How does a small helical protein grip a surface made largely of loops, where exposed tryptophans sit among backbone polar groups and positively charged side chains? It has to cover the rings while compensating each polar group for the water it displaces. That is the problem posed by this site on the thiol-disulfide oxidoreductase ResA from Bacteroidota.

Target sequence: MIKRQLLLLSILSIVLWLPTNAQSVKVGDTAPDIVQTNHKGEVVKLSDLRGKMVLVDFWASWCVPCRRENPNLVEAYNEYKDAEFINGNGFTIFSVSLDSKKASWLKAIKDDNLVWPYHVSDLKGWRSEPAKKYGIRAVPANYLIDGDGKVVAVYLRGDKIEEALEKNEDTWLNQIFR

Starting minibinder, 75 residues: DPEDEAQEQFEKFAQRYYAAYDETGNGDEVIREFLEYLRRANEEDGRANAAFYQELAREFLAMAQAYREYQEAQQ

Backbone model:
């Protein structure tokens, strides 16, 4: 009993002191590139999407709050995929999965109707290289980047996804209040 | 592979956490069980991978906190 409590306290202490090699990606940063294999075995690069607004979405099939947000991503994609933005033309989603099993990942893409083409995973769960590079500590996590790859919003949920896209749309009102 | 097995257990325990929290507003027992699994797995692995198990514990606690915050924001 006491040794288990001391071990748990030791684990907590070590966790609090462990250095991280990744800084949090924040608004204003250039989003770190992601070069990963997609669900079809092809190499995909986030940097190839320059010119578009891109939502970089970290998720997993086992992540219930991610699954609950996926309909909102689908709605935003369908509404904004052809929109013009102040600093971007078109919108897509670049989905990075923290799944460890390919079958679960592919089933979740299908079940949640994630119709955009950019789905990547190294199938290493929390050992994911992109997750380490971005300093991801929990899912869901996302980063809205503009056509130059600059982060313009982070951690968007529900209606905030579409609100952020609307704020970046190329309209006379947005042009005036930039 | 002990690391692959631990990742699979993380995913199973995460599902249990979400279900317990949704049903009762409390997932602490699931957290305790997963941390105990990690402690035992670390000892069975001869403590060769202690940093891996420590990081996985941190990630589970962060996931649990993020889920609680997400659910509270929906209220």
């Amino acid at each position: 009993m006491i040794k288990r409590q001391l071990l748990l306290l030791s684990i907590l202490s070590i966790v609090l002191w462990l250095p991280t090699n990744a800084q949090s990606v924040k608004v204003g940063d250039t989003a770190p590139d992601i070069v990963q294999t997609n669900h079809k075995g092809e190499v995909v690069k986030l940097s190839d999407l320059r010119g578009k607004m891109v939502l970089v979405d970290f998720w997993a099939s086992w992540c219930v709050p991610c699954r609950r947000e996926n309909p909102n991503l689908v709605e935003a994609y369908n509404e904004y995929k052809d929109a013009e933005f102040i600093n971007g033309n078109g919108f897509t989603i670049f989905s990075v999965s923290l799944d460890s099993k390919k079958a679960s990942w592919l089933k979740a893409i299908k079940d949640d109707n994630l119709v955009w083409p950019y789905h990547v995973s190294d199938l290493k769960g929390w050992r994911s290289e992109p997750a380490k590079k971005y300093g991801i500590r929990a899912v869901p996590a996302n980063y809205l980047i503009d056509g130059d790859g600059k982060v313009v919003a982070v951690y968007l949920r529900g209606d905030k996804i579409e609100e952020a896209l609307e704020k970046n749309e190329d309209t006379w009102l947005n042009q005036i209040f930039r | 592979d002990p690391e692959d097995e631990a990742q699979e257990q993380f995913e199973k325990f995460a599902q249990r956490y979400y279900a317990a929290y949704d049903e009762t507003g409390n997932g602490d027992e699931v957290i305790r069980e997963f941390l105990e699994y990690l402690r035992r797995a670390n000892e069975e692995d001869g403590r060769a991978n202690a940093a891996f198990y420590q990081e996985l514990a941190r990630e589970f606690l962060a996931m649990a906190q993020a889920y609680r915050e997400y659910q509270e924001a929906q209220q």

All structures and outcomes here are computed, and none comes from an experiment. Each mutant carries one binder substitution and is compared with the current lead, initially the starting design.

What does Q7->F do in the binder's first helix?

Result: Predicted affinity falls. Q7 lies against target G125 and hydrogen-bonds to the backbone of W126. Phenylalanine cannot make that bond, which may be why the mutant has no reliable placement on the target.

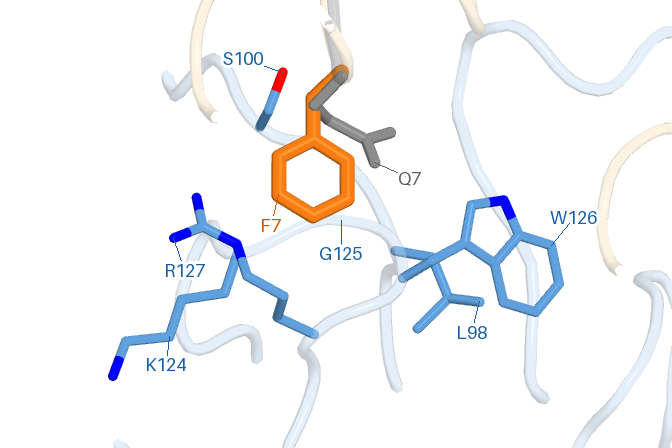
Q7->F is laid onto the earlier design's pose, with the old side chain gray, the new one orange and target residues including G125 and W126 blue. Throughout, dashed lines are the polar contacts of just the one model drawn; the text follows the consensus of the predictions, so the two can differ.

How does Y67->V fare in the third helix?

Result: It is disfavored by the calculation. Y67 rests on target P65 and hydrogen-bonds to R68, whereas the mutant's binding mode is uncertain. Valine has no hydroxyl and is probably too short to replace the ring.

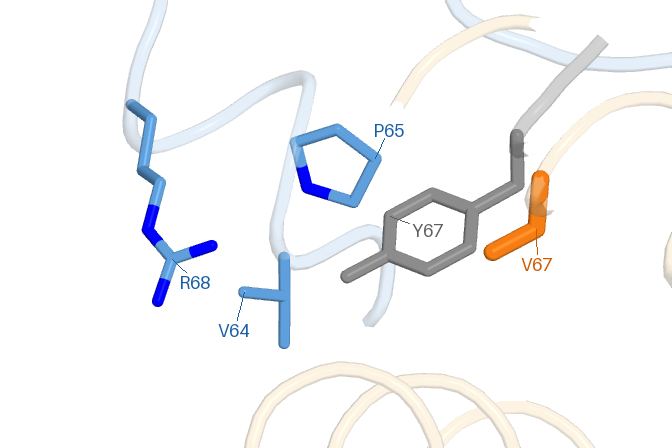
Y67->V is shown with target V64, P65 and R68.

What follows from E11->Y in the first helix?

Result: The mutant is predicted to bind more weakly. E11 leans on target W62 and hydrogen-bonds to it and to the side chain and backbone of S100. No dependable complex emerges with tyrosine, suggesting that a bulky phenol cannot reproduce the carboxylate's bonds.

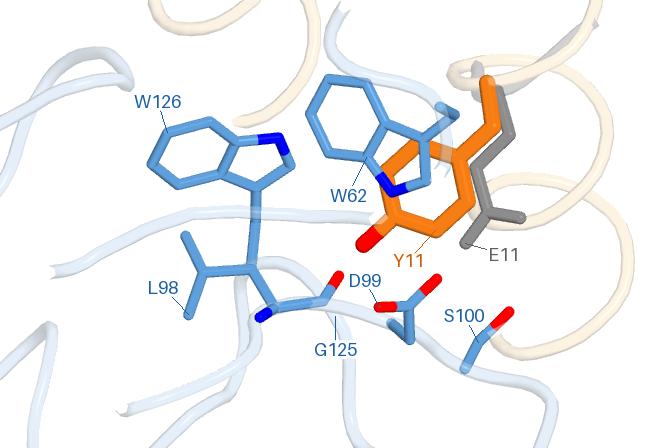
E11->Y is overlaid on the earlier design's pose near target W62 and S100.

What about Q7->L?

Result: It is predicted to be harmful, and the binder's position becomes uncertain. Leucine is close to glutamine in size, so the likely cost is the missing amide that bonds to the backbone of target W126.

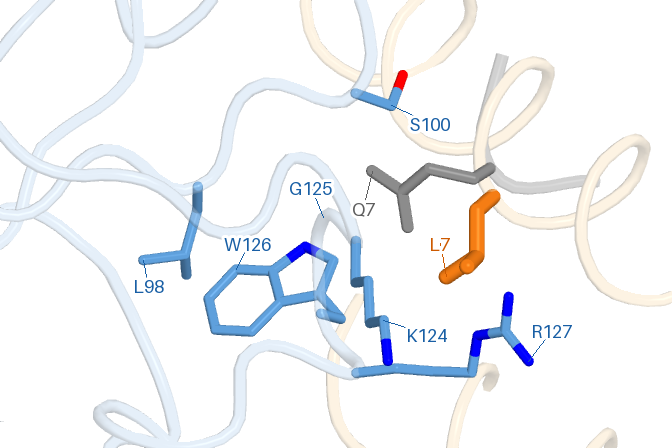
Q7->L appears beside target G125, W126 and R127.

What is the effect of Q54->V in the third helix?

Result: Predicted affinity is essentially unchanged, and Q54 stays. Glutamine only grazes target L18, and valine only brushes I14 and L18, so neither appears to contribute much.

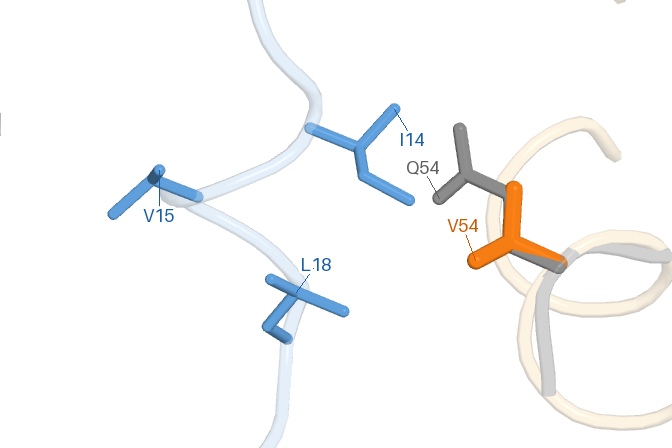
Q54->V is drawn with target I14, V15 and L18.

How does the first helix respond to Y18->M?

Result: Predicted affinity drops. Binder Y18 lies across target C63, V64 and P65, while the mutant cannot be placed with confidence. A broad, rigid ring plausibly covers this patch better than a flexible chain.

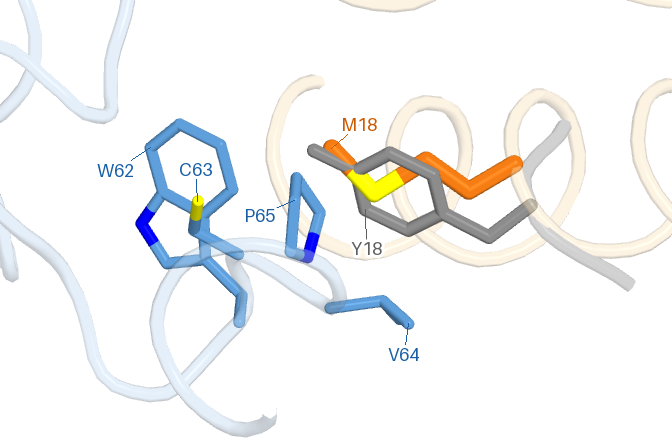
Y18->M is shown against target C63, V64 and P65.

How does Q7->Y compare with the current lead?

Result: The calculation disfavors it and settles on no clear binding mode. Tyrosine can hydrogen-bond, but its hydroxyl sits at the far end of a rigid ring. Reaching the backbone of target W126 seems to require glutamine's geometry as well as its polarity.

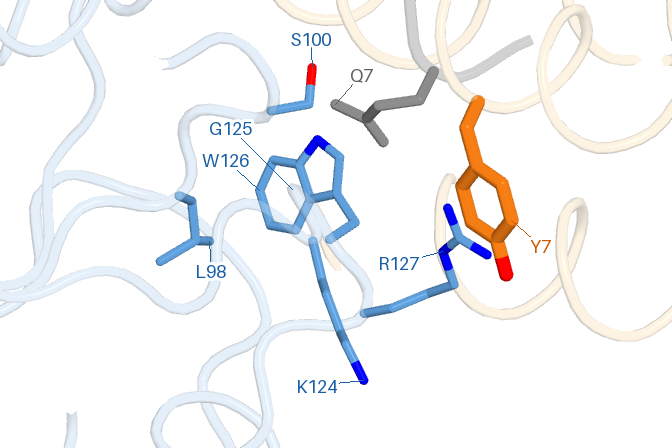
Q7->Y appears with target K124, G125 and W126.

What happens with E11->V?

Result: Binding is predicted to be weaker, with no trustworthy arrangement of the complex. Short, nonpolar valine cannot make glutamate's hydrogen bonds to target W62 and S100, which probably accounts for the loss.

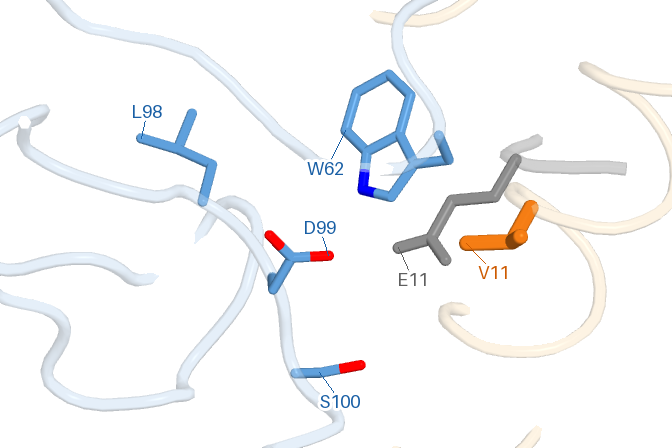
E11->V is drawn near target W62, D99 and S100.

What does E36->Y do in the second helix?

Result: It is predicted to be harmful. E36 has no persistent contact with the target, yet the mutant's docking becomes uncertain. The contacts do not explain this outcome.

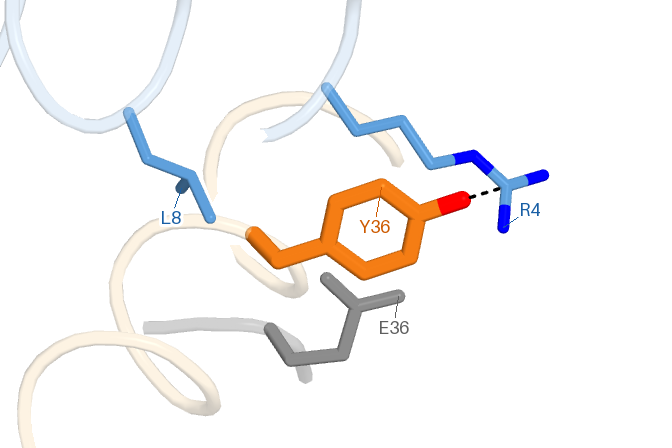
E36->Y is shown with target R4 and L8.

How does Y70->R fare in the third helix?

Result: It is predicted to be harmless but no improvement, so Y70 stays. Tyrosine touches target P65, while arginine lies against P140 and R157, close to the latter's positive charge. Hydrogen bonds from binder Q15 to the target W62 backbone and from binder Q71 to target R68 disappear. The new packing may roughly offset these costs.

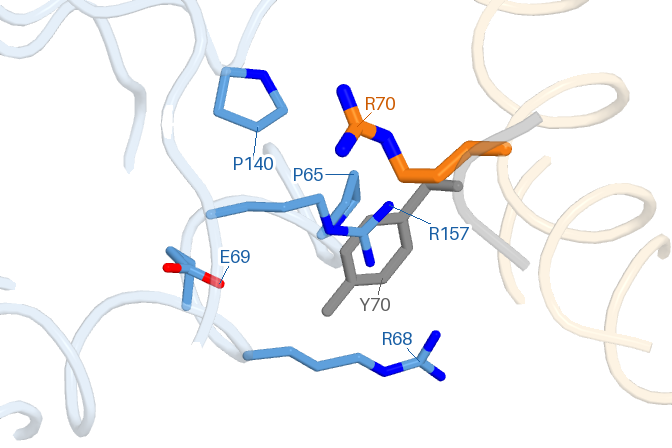
Y70->R appears among target P65, P140 and R157.

What comes of M63->Q in the third helix?

Result: Predicted affinity rises sharply, and this mutant becomes the current lead. M63 makes no lasting target contact, but Q63 nestles against target W62, A138 and V139 and hydrogen-bonds to the V139 backbone. Binder A62 also gains contact with target R137. An amide of about methionine's length probably anchors the helix by satisfying a backbone polar group.

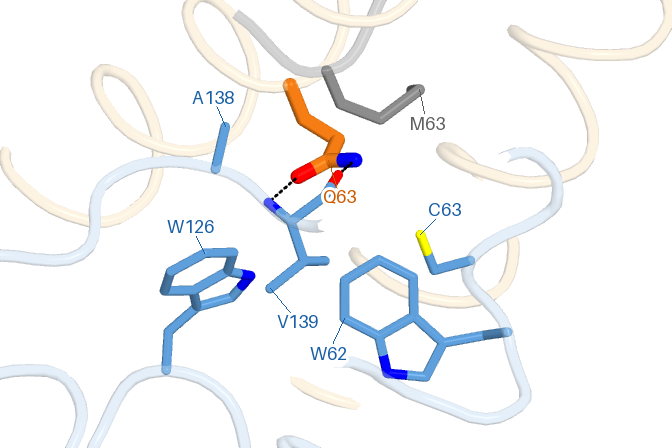
M63->Q is drawn with target W62, A138 and V139.

What does Q63->W do at the same position?

Result: It is strongly disfavored by the calculation. Glutamine's fit against target W62, A138 and V139 gives way to an unresolved binding mode. The indole is probably too large to fit here and keep the backbone bond.

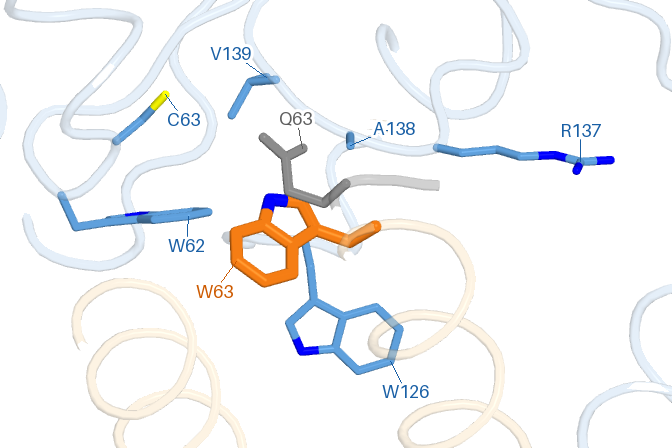
Q63->W is shown near target W62, W126 and V139.

How does E11->M affect the current lead?

Result: The mutant is predicted to bind far more weakly. Methionine still touches target W62, but the hydrogen bond to S100 is gone, the binder shifts, and its E3 no longer rests on target R127. Nonpolar contact alone seems insufficient to hold this helix in place.

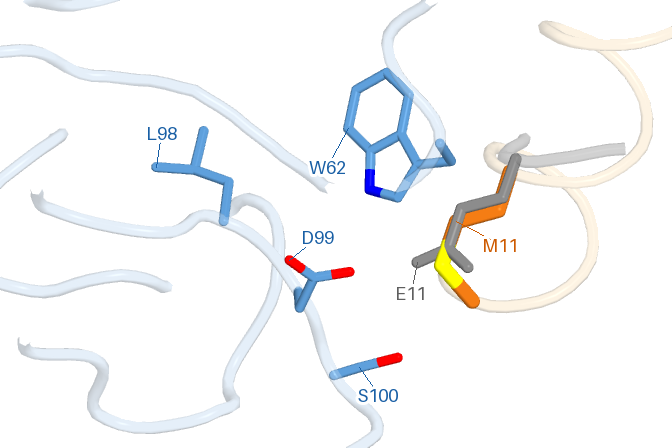
E11->M appears beside target W62, L98 and S100.

What about E36->N in the second helix?

Result: Predicted affinity holds level, and E36 is retained. Neither side chain engages the target consistently. The negative charge therefore appears dispensable, and its loss is unlikely by itself to explain the tyrosine outcome, though that arose in a different lead.

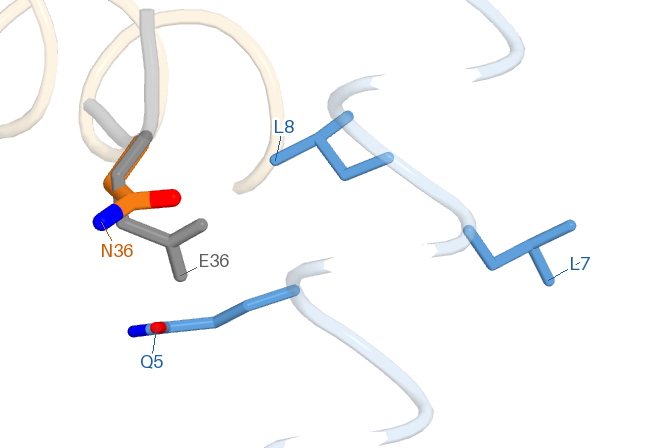
E36->N is drawn with target Q5, L7 and L8.

What is the effect of R58->E in the third helix?

Result: It is predicted to be helpful and joins Q63 in the current lead. R58 lies against the nonpolar target residues V15 and L18, whereas E58 forms a salt bridge with target R137. Reversing the charge plausibly gives the helix a second hold on the loop that Q63 engages.

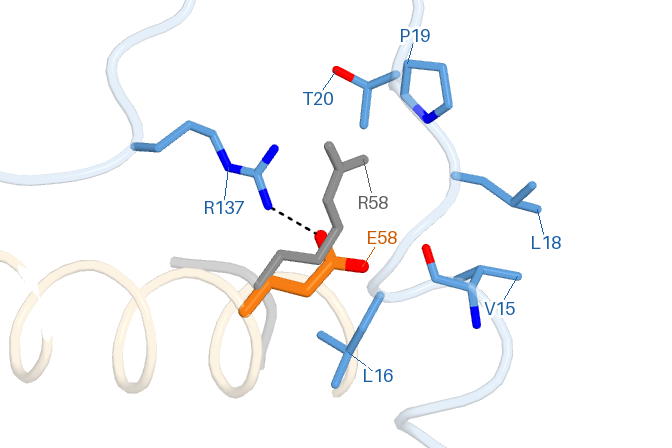
R58->E is shown with target V15, L18 and R137.

How does Q63->H fare?

Result: Predicted affinity falls steeply. Histidine keeps the contact and backbone hydrogen bond with target V139 and stays against W62, but trades A138 for C63. Binder A14 and Q15 lose their packing with target W62, and binder E11 exchanges its bond to the target S100 backbone for one to W62. New contacts from binder L35 to target I11 and binder Q54 to the target L18 backbone do not compensate. The ring may preserve the local bond at the expense of the first helix's fit.

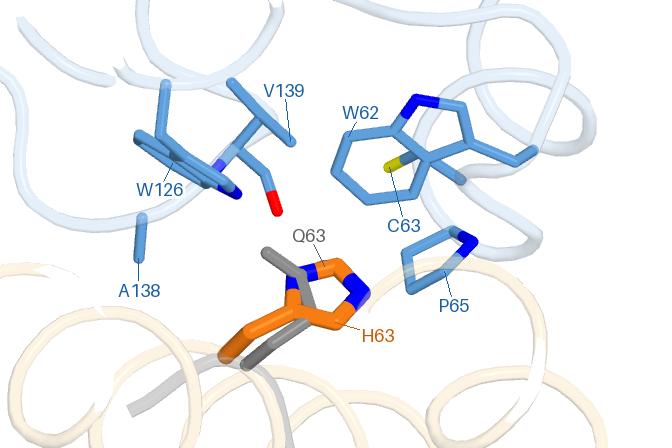
Q63->H appears among target W62, C63, A138 and V139.

What happens with E11->T?

Result: Much weaker binding is predicted. Threonine keeps contact with target W62 but loses the bonds to the S100 side chain and backbone, presumably because its hydroxyl cannot reach. Binder Q7 gains a bond to the target K124 backbone but leaves G125. Binder E3 also loses its packing with target R127, and binder E58 its salt bridge to R137.

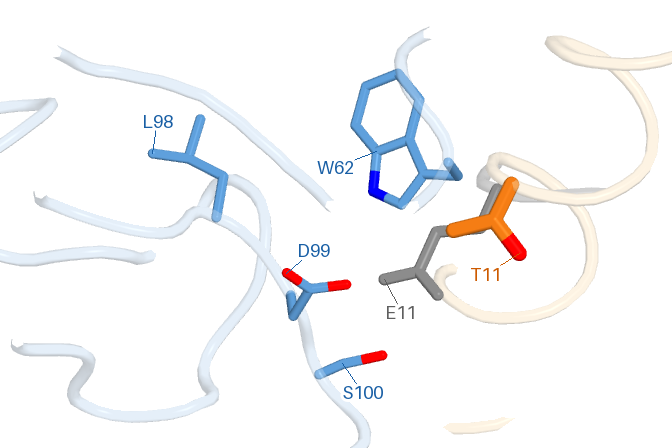
E11->T is drawn near target W62, D99 and S100.

What does E59->L do in the third helix?

Result: It is favored by the calculation and is carried into the current lead. E59 sits against target W126, and leucine keeps that contact while adding R137. A nonpolar side chain likely suits the indole and the arginine's hydrocarbon stem better than a carboxylate does. The gain comes even though binder A62 loses contact with target R137 and binder Q63 with target W62.

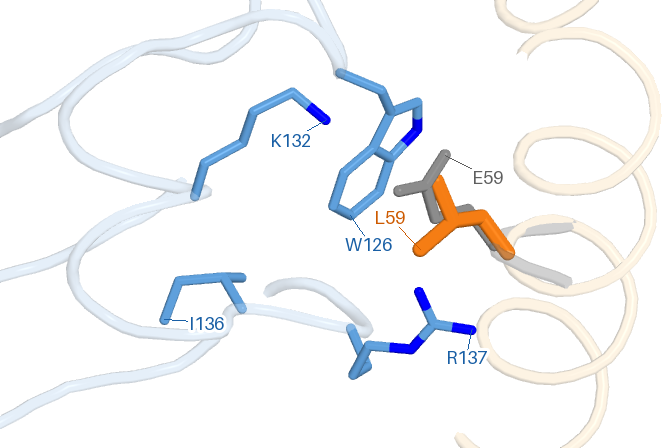
E59->L is shown with target W126, I136 and R137.

The best design overall combines R58->E, E59->L and M63->Q, and is predicted to bind far more tightly than the start, with a confidently modelled interface.

Its sequence: DPEDEAQEQFEKFAQRYYAAYDETGNGDEVIREFLEYLRRANEEDGRANAAFYQELAELFLAQAQAYREYQEAQQ

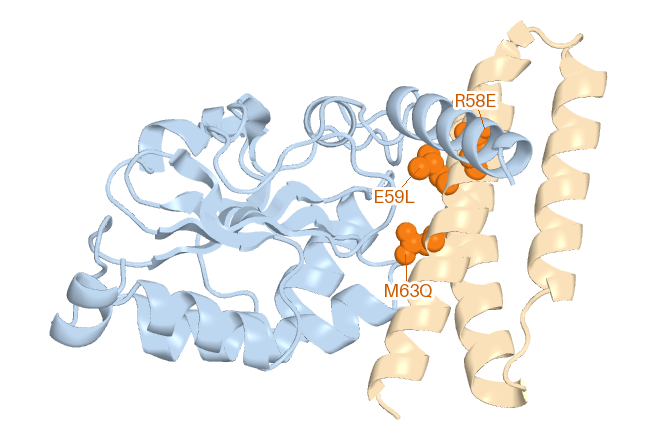
The whole final complex shows the target in pale blue and the binder in pale orange, with R58->E, E59->L and M63->Q as orange spheres.

What does this target want from a binder?

The predictions favor polar side chains with the reach and shape to bond to the target's loops: binder Q7 for the W126 backbone, E11 for S100 and Q63 for the V139 backbone. They favor tyrosines at binder positions 18 and 67 around target P65, leucine at 59 against target W126 and R137, and glutamate at 58 to pair with R137.

In the final model, binder F10, A14 and L56 also cover the target's tryptophans, while acidic residues meet its positive rim: binder E3 and D4 at R127, D22 at R68 and E55 at K132. No mutant tests these individually.

The predictions argue against rings or leucine at binder position 7, shorter, nonpolar or aromatic replacements at 11, and rings at 63, even one that keeps the hydrogen bond. They also disfavor trading Y18 or Y67 for smaller nonpolar side chains. Positions 54 and 70 tolerate the substitutions tried, while position 36 accepts asparagine but not tyrosine, so even a residue without a steady partner cannot be assumed free to change.